# Designing a nanobody against the E5 surface of a Bacillota glutaredoxin

E5 stood out at this site: a negatively charged strand residue on the target, with oily I7 on the same strand and the helix residues P57 and L58 close by. The target was a glutaredoxin from Bacillota, possibly one domain of a longer protein. Glutaredoxins are small proteins that carry out thiol-disulfide redox chemistry.

Target sequence: MNPAEIIIIADGEATACCTEAPDLHTQIRYLAQGLSLAYGDQLTVEFLDLRQAPDHPLVRQVQAEGRRLPLLIFNREVKFEGGIPLLALKTMLERAGIFPRNGGESR

The binder was a nanobody, numbered here sequentially along its chain. In the starting design, binder Y32 (CDR1) hydrogen-bonded to target E5 and lay against I7, H56, P57 and L58. Binder R33 (CDR1) formed a salt bridge with the same E5. CDR2 tyrosines covered the A53 to P57 stretch of the target, and CDR3 reached toward target Q61 and R76.

Starting nanobody: QVQLQESGGGLVQPGGSLRLSCAASGSISDIYRVGWYRQPPGKQREWVATINYYGGTKYADSVKGRFAISRDNAKNTVYLQMNDLKPEDTAVYYCNAYGLTDESWGQGTQVTVSS

Here is the predicted structure of the unmutated complex.
């Protein structure tokens, strides 16, 4: 089974678009950690801060295309931009056959 | 277009070590992730290790602590150091480069762990 790729790109200086009490960078960092813990080897998860990763090929591309941040790329396809809705993300993963594993186990 | 060439496979006894190499050539500027996968006899290909654009690494649980992925940017080469090899590590090992538009695979190198 090949792991699916999730790359999350955010601007650490940007204000969250909609609702969140912690700053956007902290929220996105928690999301990336949570995905890694919950899904284990099924996903490769990387968080890219626009300010700290300006030379990354994907960061250059999304800036050139004028994409709205934060965004989530799943297997090289932008699935969410301008926000990352957690329920929709979970549903997308389930439709791809990706279900939580390590996050639910005690060992 | 990226071309990948694996090398370093072979026959080794349990407990032994091998280092695999993956040399990349061609249009490599768009590559942002390189990984190792393996296909054991009669089984589906499975992920082993990944190294990202900034050198961060991740490993499958089955190889964690025994395998190490590393990179030499001057040679455009990624390595997989495999230590404490076990018979279940027997497989064809593939290098994979993940770029903006597509991914590239090498042709594979056989690793056989047998006494």
């Amino acid at each position: 089974m090949n792991p699916a790729e999730i790359i999350i790109i955010a601007d650490g200086e940007a204000t969250a678009c909609c609702t969140e009490a912690p700053d956007l960078h902290t929220q996105i960092r928690y999301l990336a950690q949570g995905l890694s813990l919950a899904y284990g080897d099924q996903l490769t998860v990387e968080f890219l801060d626009l300010r700290q990763a300006p030379d990354h090929p994907l960061v250059r591309q999304v800036q050139a295309e004028g994409r709205r941040l934060p965004l989530l790329i799943f297997n090289r396809e932008v699935k969410f931009e301008g926000g990352i809705p957690l329920l929709a993300l979970k549903t997308m993963l389930e439709r791809a056959g990706i279900f939580p594993r390590n996050g639910g186990e005690s060992r | 277009q990226v071309q990948l060439q694996e090398s370093g496979g072979g026959l080794v006894q349990p407990g032994g070590s091998l280092r695999l190499s993956c040399a990349a050539s061609g249009s490599i500027s768009d590559i942002y992730r390189v990984g190792w996968y393996r296909q054991p006899p009669g089984k589906q290909r499975e992920w082993v290790a990944t190294i990202n654009y900034y050198g961060g690494t991740k490993y499958a649980d089955s190889v964690k602590g025994r395998f190490a992925i590393s990179r030499d940017n001057a040679k455009n080469t990624v390595y997989l150091q495999m230590n404490d090899l076990k018979p279940e590590d027997t497989a064809v090992y593939y290098c994979n480069a993940y770029g903006l538009t597509d991914e590239s695979w090498g042709q594979g190198t056989q690793v056989t762990v047998s006494s």

Structures and outcomes alike were computed by a structure prediction model, and nothing here has been tested in the lab. Each candidate below was compared with the parent, meaning the best design up to that point.

## S29M and Y54N

This candidate carried two replacements, S29M in CDR1 and Y54N in CDR2, and its predicted affinity decreased sharply, so the parent stayed. Binder S29 had made only marginal contact with target P57, while Y54 rested on target A53. Neither new side chain was placed reliably by the model. Asparagine is smaller than tyrosine and has no ring to cover A53, which may have contributed, but the two changes were never separated here.

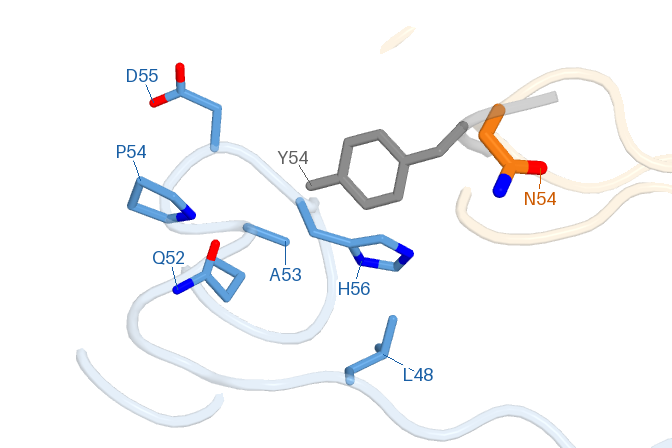
Close-up of Y54N, with the old side chain in gray, the new one in orange and target residues including A53, D55 and H56 in blue. In every panel, a dashed line is a polar contact in that particular model; the text goes by what most predictions agree on, which may be fewer bonds.

## Y98R

Replacing Y98 in CDR3 with arginine was computed to be favorable, and the candidate became the new parent. The tyrosine had sat against target E5 and R76. The arginine kept both contacts and added a salt bridge to E5, at the cost of bringing its positive charge near that of R76. The likely reason for the gain is charge: a basic side chain suits an acidic neighbor, and here that seems to have outweighed the repulsion.

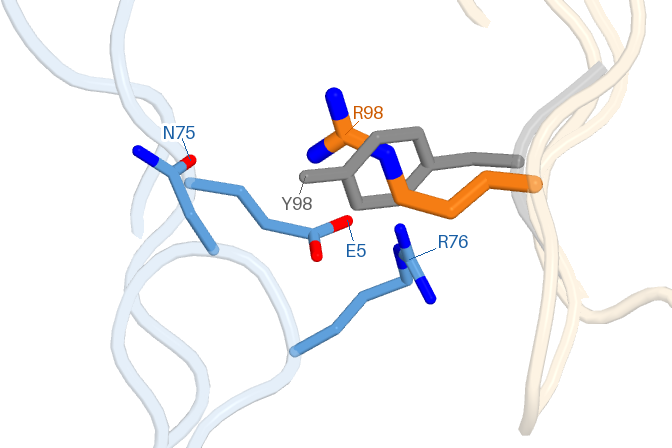
Close-up of Y98R beside target residues E5, N75 and R76.

## T101Y

With T101 in CDR3 changed to tyrosine, predicted affinity increased again, and this candidate was carried forward. The threonine had only grazed target R76. The tyrosine hydrogen-bonded to target E65 and lay against it. Elsewhere, the backbone of binder S29 gained a hydrogen bond to target R60, and binder D30 a salt bridge to the same residue, while a few contacts with P57 and D55 were lost. A larger side chain that is both aromatic and polar probably used this spot better than a small one.

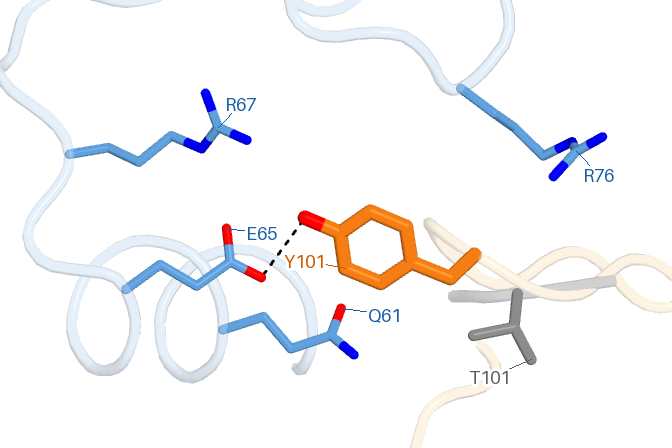
Close-up of T101Y with target residues Q61, E65, R67 and R76.

## Y32F

Y32F, in CDR1, removed a single hydroxyl group, and the effect was computed to be strongly unfavorable. The parent was kept. Y32 had hydrogen-bonded to target E5 while resting on I7, H56 and L58. F32 lost that hydrogen bond and lay against I7, E46 and L48 instead. The whole binding pose shifted too, and the contacts of S29 and D30 with target R60 disappeared. Phenylalanine cannot hydrogen-bond through its side chain, so the lost link to E5 is a plausible cause, though the shift makes it hard to isolate.

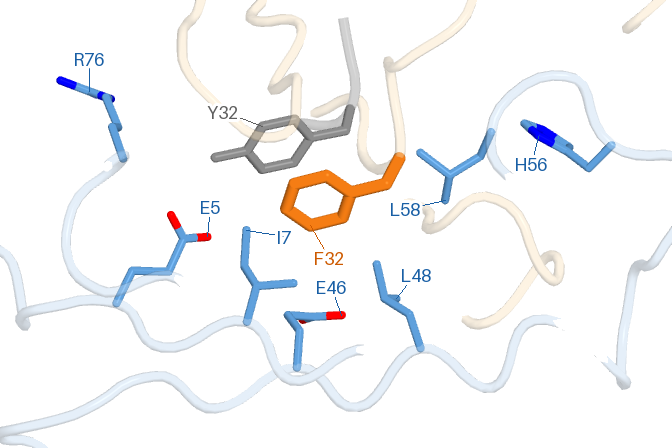
Close-up of Y32F with target residues including E5, I7, E46 and L58.

## K58R

Exchanging one basic residue for another at position 58 in CDR2 left predicted affinity essentially unchanged, and the parent was retained. Lysine and arginine both rested on target T44. Small gains by binder Y53 and Y54 at target D55 did not register as an improvement. The two side chains share a positive charge and a long reach, which probably explains why they were interchangeable.

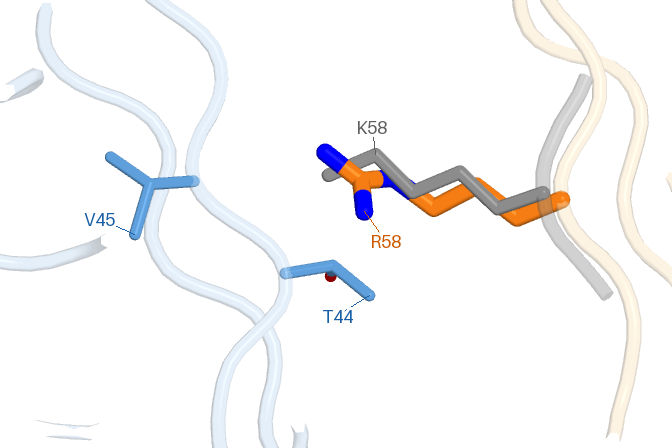
Close-up of K58R with target residues T44 and V45.

## R33Y and L100Y

Here two tyrosines went in together, R33Y in CDR1 and L100Y in CDR3. Predicted affinity decreased, and the candidate was dropped. R33 had held a salt bridge to target E5 and a hydrogen bond to T44; Y33 scarcely met E5. L100 had rested on target L58, I73 and R76, whereas Y100 moved onto L58, Q61, V62 and E65 and hydrogen-bonded to E65. Contacts with target R60 and a salt bridge from binder E103 to R76 were also lost. Tyrosine has no positive charge to offer E5, a probable cost, but the pair cannot say which replacement did the harm.

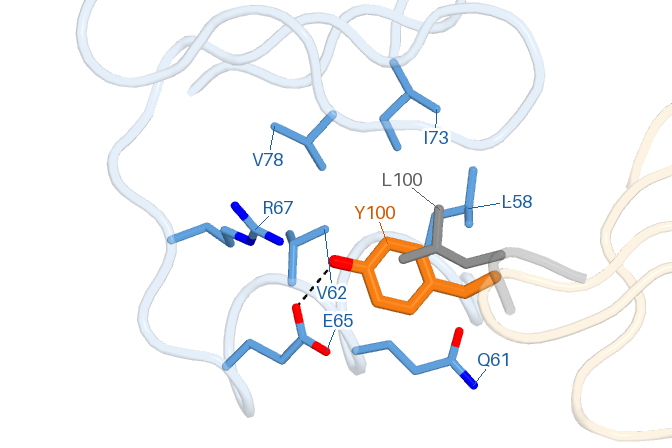
Close-up of L100Y with target residues including L58, Q61, E65 and I73.

## Y101I

Isoleucine in place of Y101 was computed to be highly unfavorable, so the parent stood. The tyrosine's hydrogen bond to target E65, and its packing there, both vanished. What remained was a hydrogen bond from the residue's backbone to target R76. Binder L100 also lost its hold on I73 and R76. An oily side chain without a polar group probably has little to offer an acidic residue.

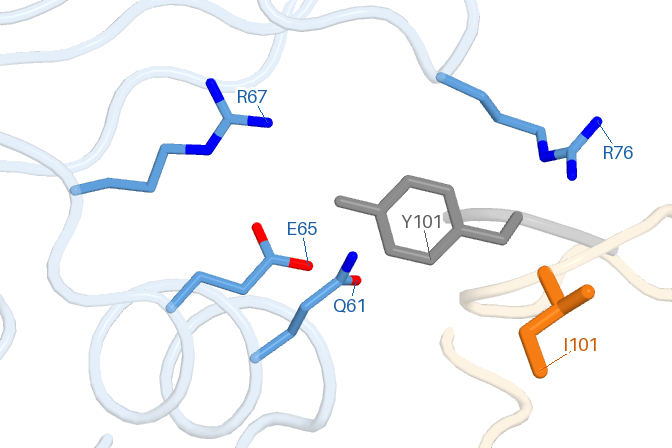
Close-up of Y101I with target residues Q61, E65, R67 and R76.

## Y54D

Y54D, tested alone in CDR2, brought a large decrease in predicted affinity and was not adopted. The parent's tyrosine rested on target A53 and H56. Aspartate kept neither contact and placed its negative charge near that of target E46. Loss of the ring and repulsion between like charges both fit the result.

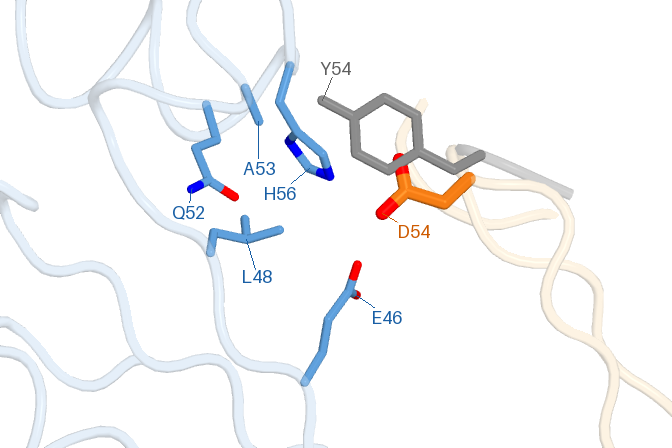
Close-up of Y54D with target residues including E46, A53 and H56.

## Y101W

Tryptophan kept an aromatic ring at position 101, yet predicted affinity fell steeply and the parent remained. W101 still lay against target E65, and against Q61 as well, but the hydrogen bond to E65 was gone. Binder L100 also lost its contact with R76. Packing on E65 was apparently not enough by itself, and the bulkier ring may have fitted less well.

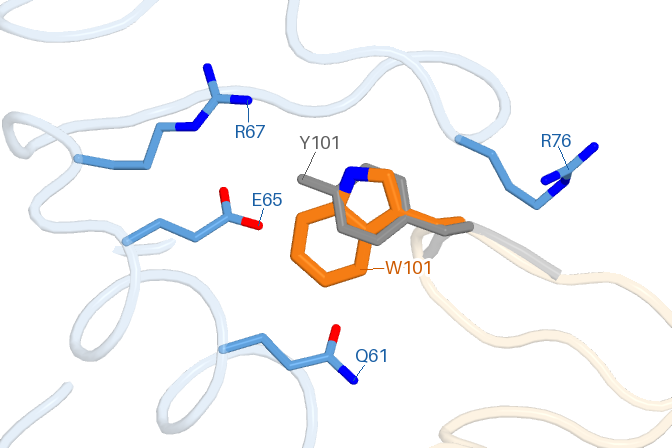
Close-up of Y101W with target residues Q61, E65, R67 and R76.

## R98K

With lysine at position 98, the computed result was about level with the parent, which was kept. R98 had formed a salt bridge to target E5 while resting on R76. K98 stayed against R76 but lost the salt bridge, and binder R33 gained one to target E46. That new ionic contact may have offset the lost one.

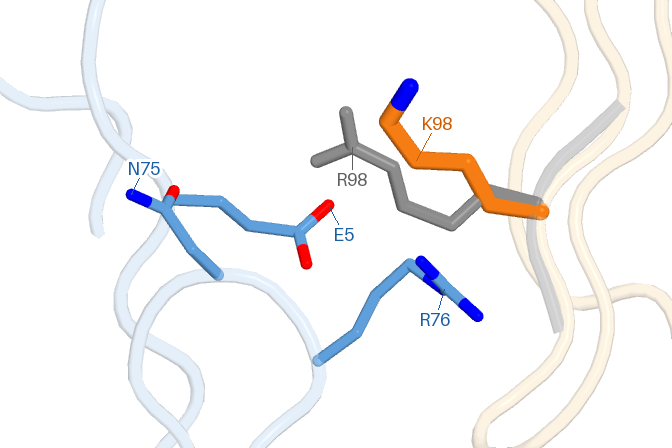
Close-up of R98K with target residues E5, N75 and R76.

## E103S

Swapping E103 in CDR3 for serine was computed to be very unfavorable, and the design went no further. The glutamate had formed a salt bridge to target R76 and rested against it. The model gave no dependable placement for S103. Serine is short and uncharged, so it probably could not replace that ionic contact.

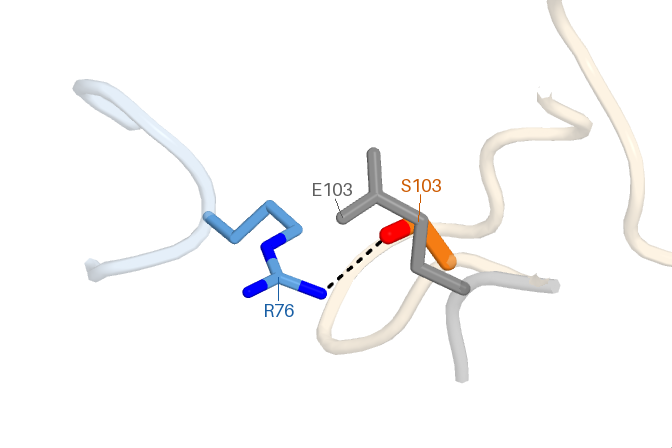
Close-up of E103S with target residue R76.

## L100Q

Glutamine at position 100 lowered predicted affinity, and the parent held its place. L100 had rested on target L58, I73 and R76, with its backbone hydrogen-bonded to R76. Q100 turned to P57 and Q61 instead. Binder Y101 lost its contacts with E65 in the same model, despite small gains by other tyrosines around P57 and D55. A polar side chain probably suits the oily L58 and I73 less well than leucine does.

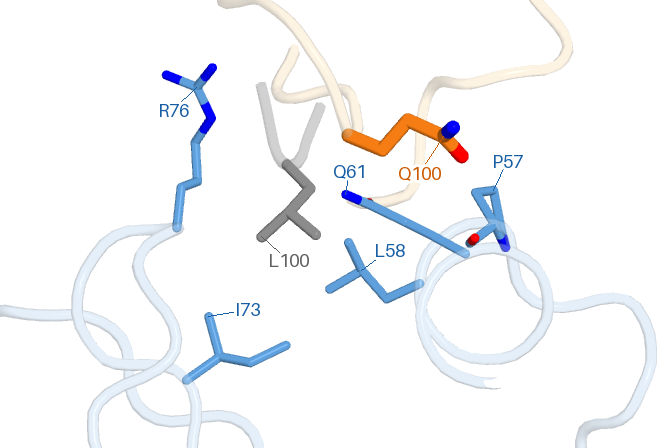
Close-up of L100Q with target residues including L58, Q61, I73 and R76.

## Y101F

Y101F kept the ring and dropped only the hydroxyl. It was computed to be strongly unfavorable, and the parent was unchanged. F101 lost both the hydrogen bond to target E65 and the packing on it, leaving a backbone hydrogen bond to R76. The contacts of S29 and D30 with target R60 went too. The hydroxyl therefore seems to matter at this position.

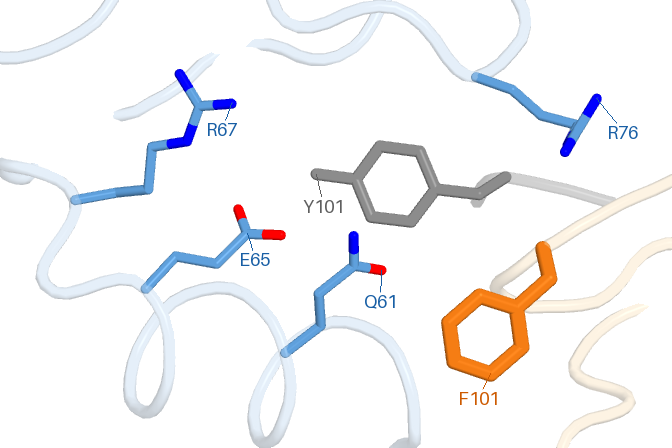
Close-up of Y101F with target residues Q61, E65, R67 and R76.

## Y101S

Serine tested the reverse case, a hydroxyl without a ring. Predicted affinity decreased, though less severely than with phenylalanine, and the candidate was set aside. S101 made no contact with target E65 and kept only a backbone hydrogen bond to R76. Its side chain is probably too short to replace tyrosine's. The contacts do not show why it fared better than phenylalanine.

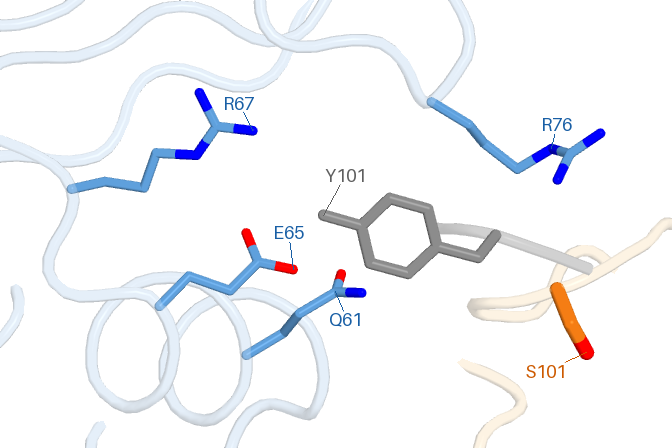
Close-up of Y101S with target residues Q61, E65, R67 and R76.

## G99M and D102N

Two CDR3 replacements, G99M and D102N, were made together. The pair was computed to be favorable and became the new parent. Neither position did more than graze target R76, before or after. Other residues changed: binder Y101 gained a hydrogen bond to target R67, R33 a salt bridge to E46, and Y32 a contact with P57, while L100 lost R76. The direct contacts do not explain the gain, and credit cannot be divided between the two.

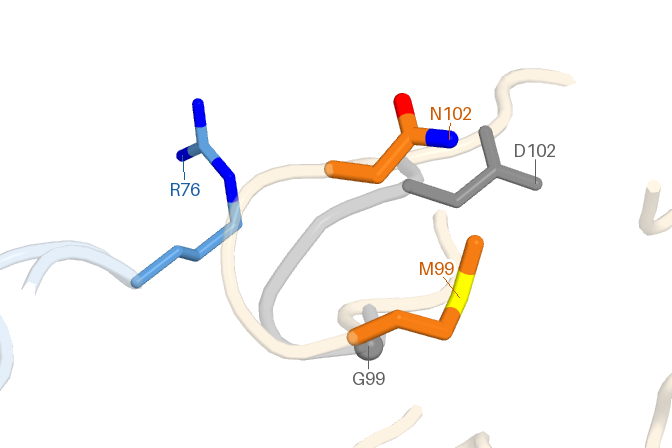
Close-up of G99M and D102N with target residue R76.

## Y101V

In the new parent, Y101 hydrogen-bonded to target E65 and R67 and rested on E65, E77 and V78. Y101V was computed to be highly unfavorable, so that parent stayed. Valine kept only the backbone-to-backbone hydrogen bond with R76. It is small and nonpolar, so it probably could neither span these contacts nor replace the polar ones.

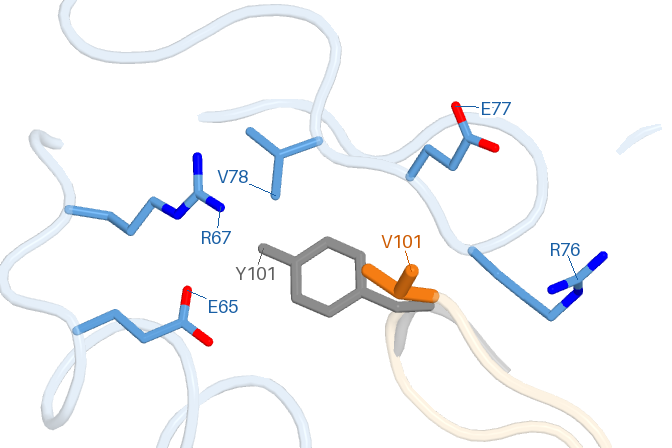
Close-up of Y101V with target residues E65, R67, R76, E77 and V78.

## R33H

Histidine at position 33 made almost no difference to predicted affinity, and the parent was retained. R33 had formed salt bridges to target E5 and E46 and a hydrogen bond to T44. H33 hydrogen-bonded to both acids and still lay against E5. A polar ring that can hydrogen-bond to the acids was probably an adequate substitute.

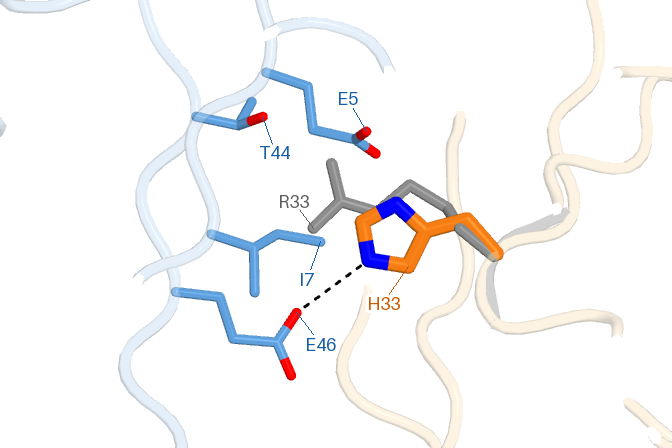
Close-up of R33H with target residues E5, I7, T44 and E46.

## The final design

The best design was the parent that came out of the G99M and D102N candidate, which also carried Y98R and T101Y. Its predicted affinity was far above that of the starting nanobody, and its interface was modelled with confidence.

Final nanobody: QVQLQESGGGLVQPGGSLRLSCAASGSISDIYRVGWYRQPPGKQREWVATINYYGGTKYADSVKGRFAISRDNAKNTVYLQMNDLKPEDTAVYYCNARMLYNESWGQGTQVTVSS

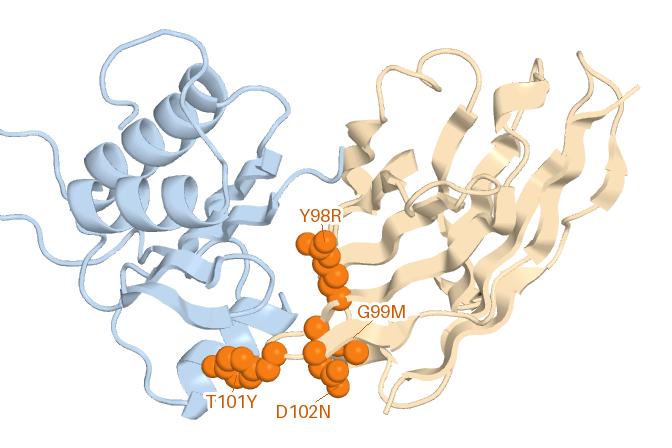
The whole final complex, with the target in pale blue, the binder in pale orange and the side chains that differ from the start as orange spheres.

## What this target wants from a binder

The predictions favor a binder that answers the target's charges while covering its oily patches. Around target E5, they favor tyrosine at position 32, hydroxyl included, and a basic residue at 98, where arginine and lysine scored alike. Position 33 accepted arginine or histidine; tyrosine there was tried only alongside L100Y, so its own effect is unknown.

Position 101 gave the clearest lesson. Tyrosine was preferred over threonine, isoleucine, tryptophan, phenylalanine, serine and valine, which suggests that ring and hydroxyl are needed together to engage target E65. Near target R76, the predictions favor keeping the negative charge of E103.

Leucine at 100 suits target L58 and I73 better than glutamine does, while the tyrosine result there is clouded by R33Y. In CDR2, tyrosine at 54 is favored over aspartate beside A53 and H56, and an added negative charge near E46 is best avoided. The asparagine result points the same way but came with S29M. Position 58 took either lysine or arginine against T44. M99 and N102 are worth keeping as a pair, for reasons the contacts leave open.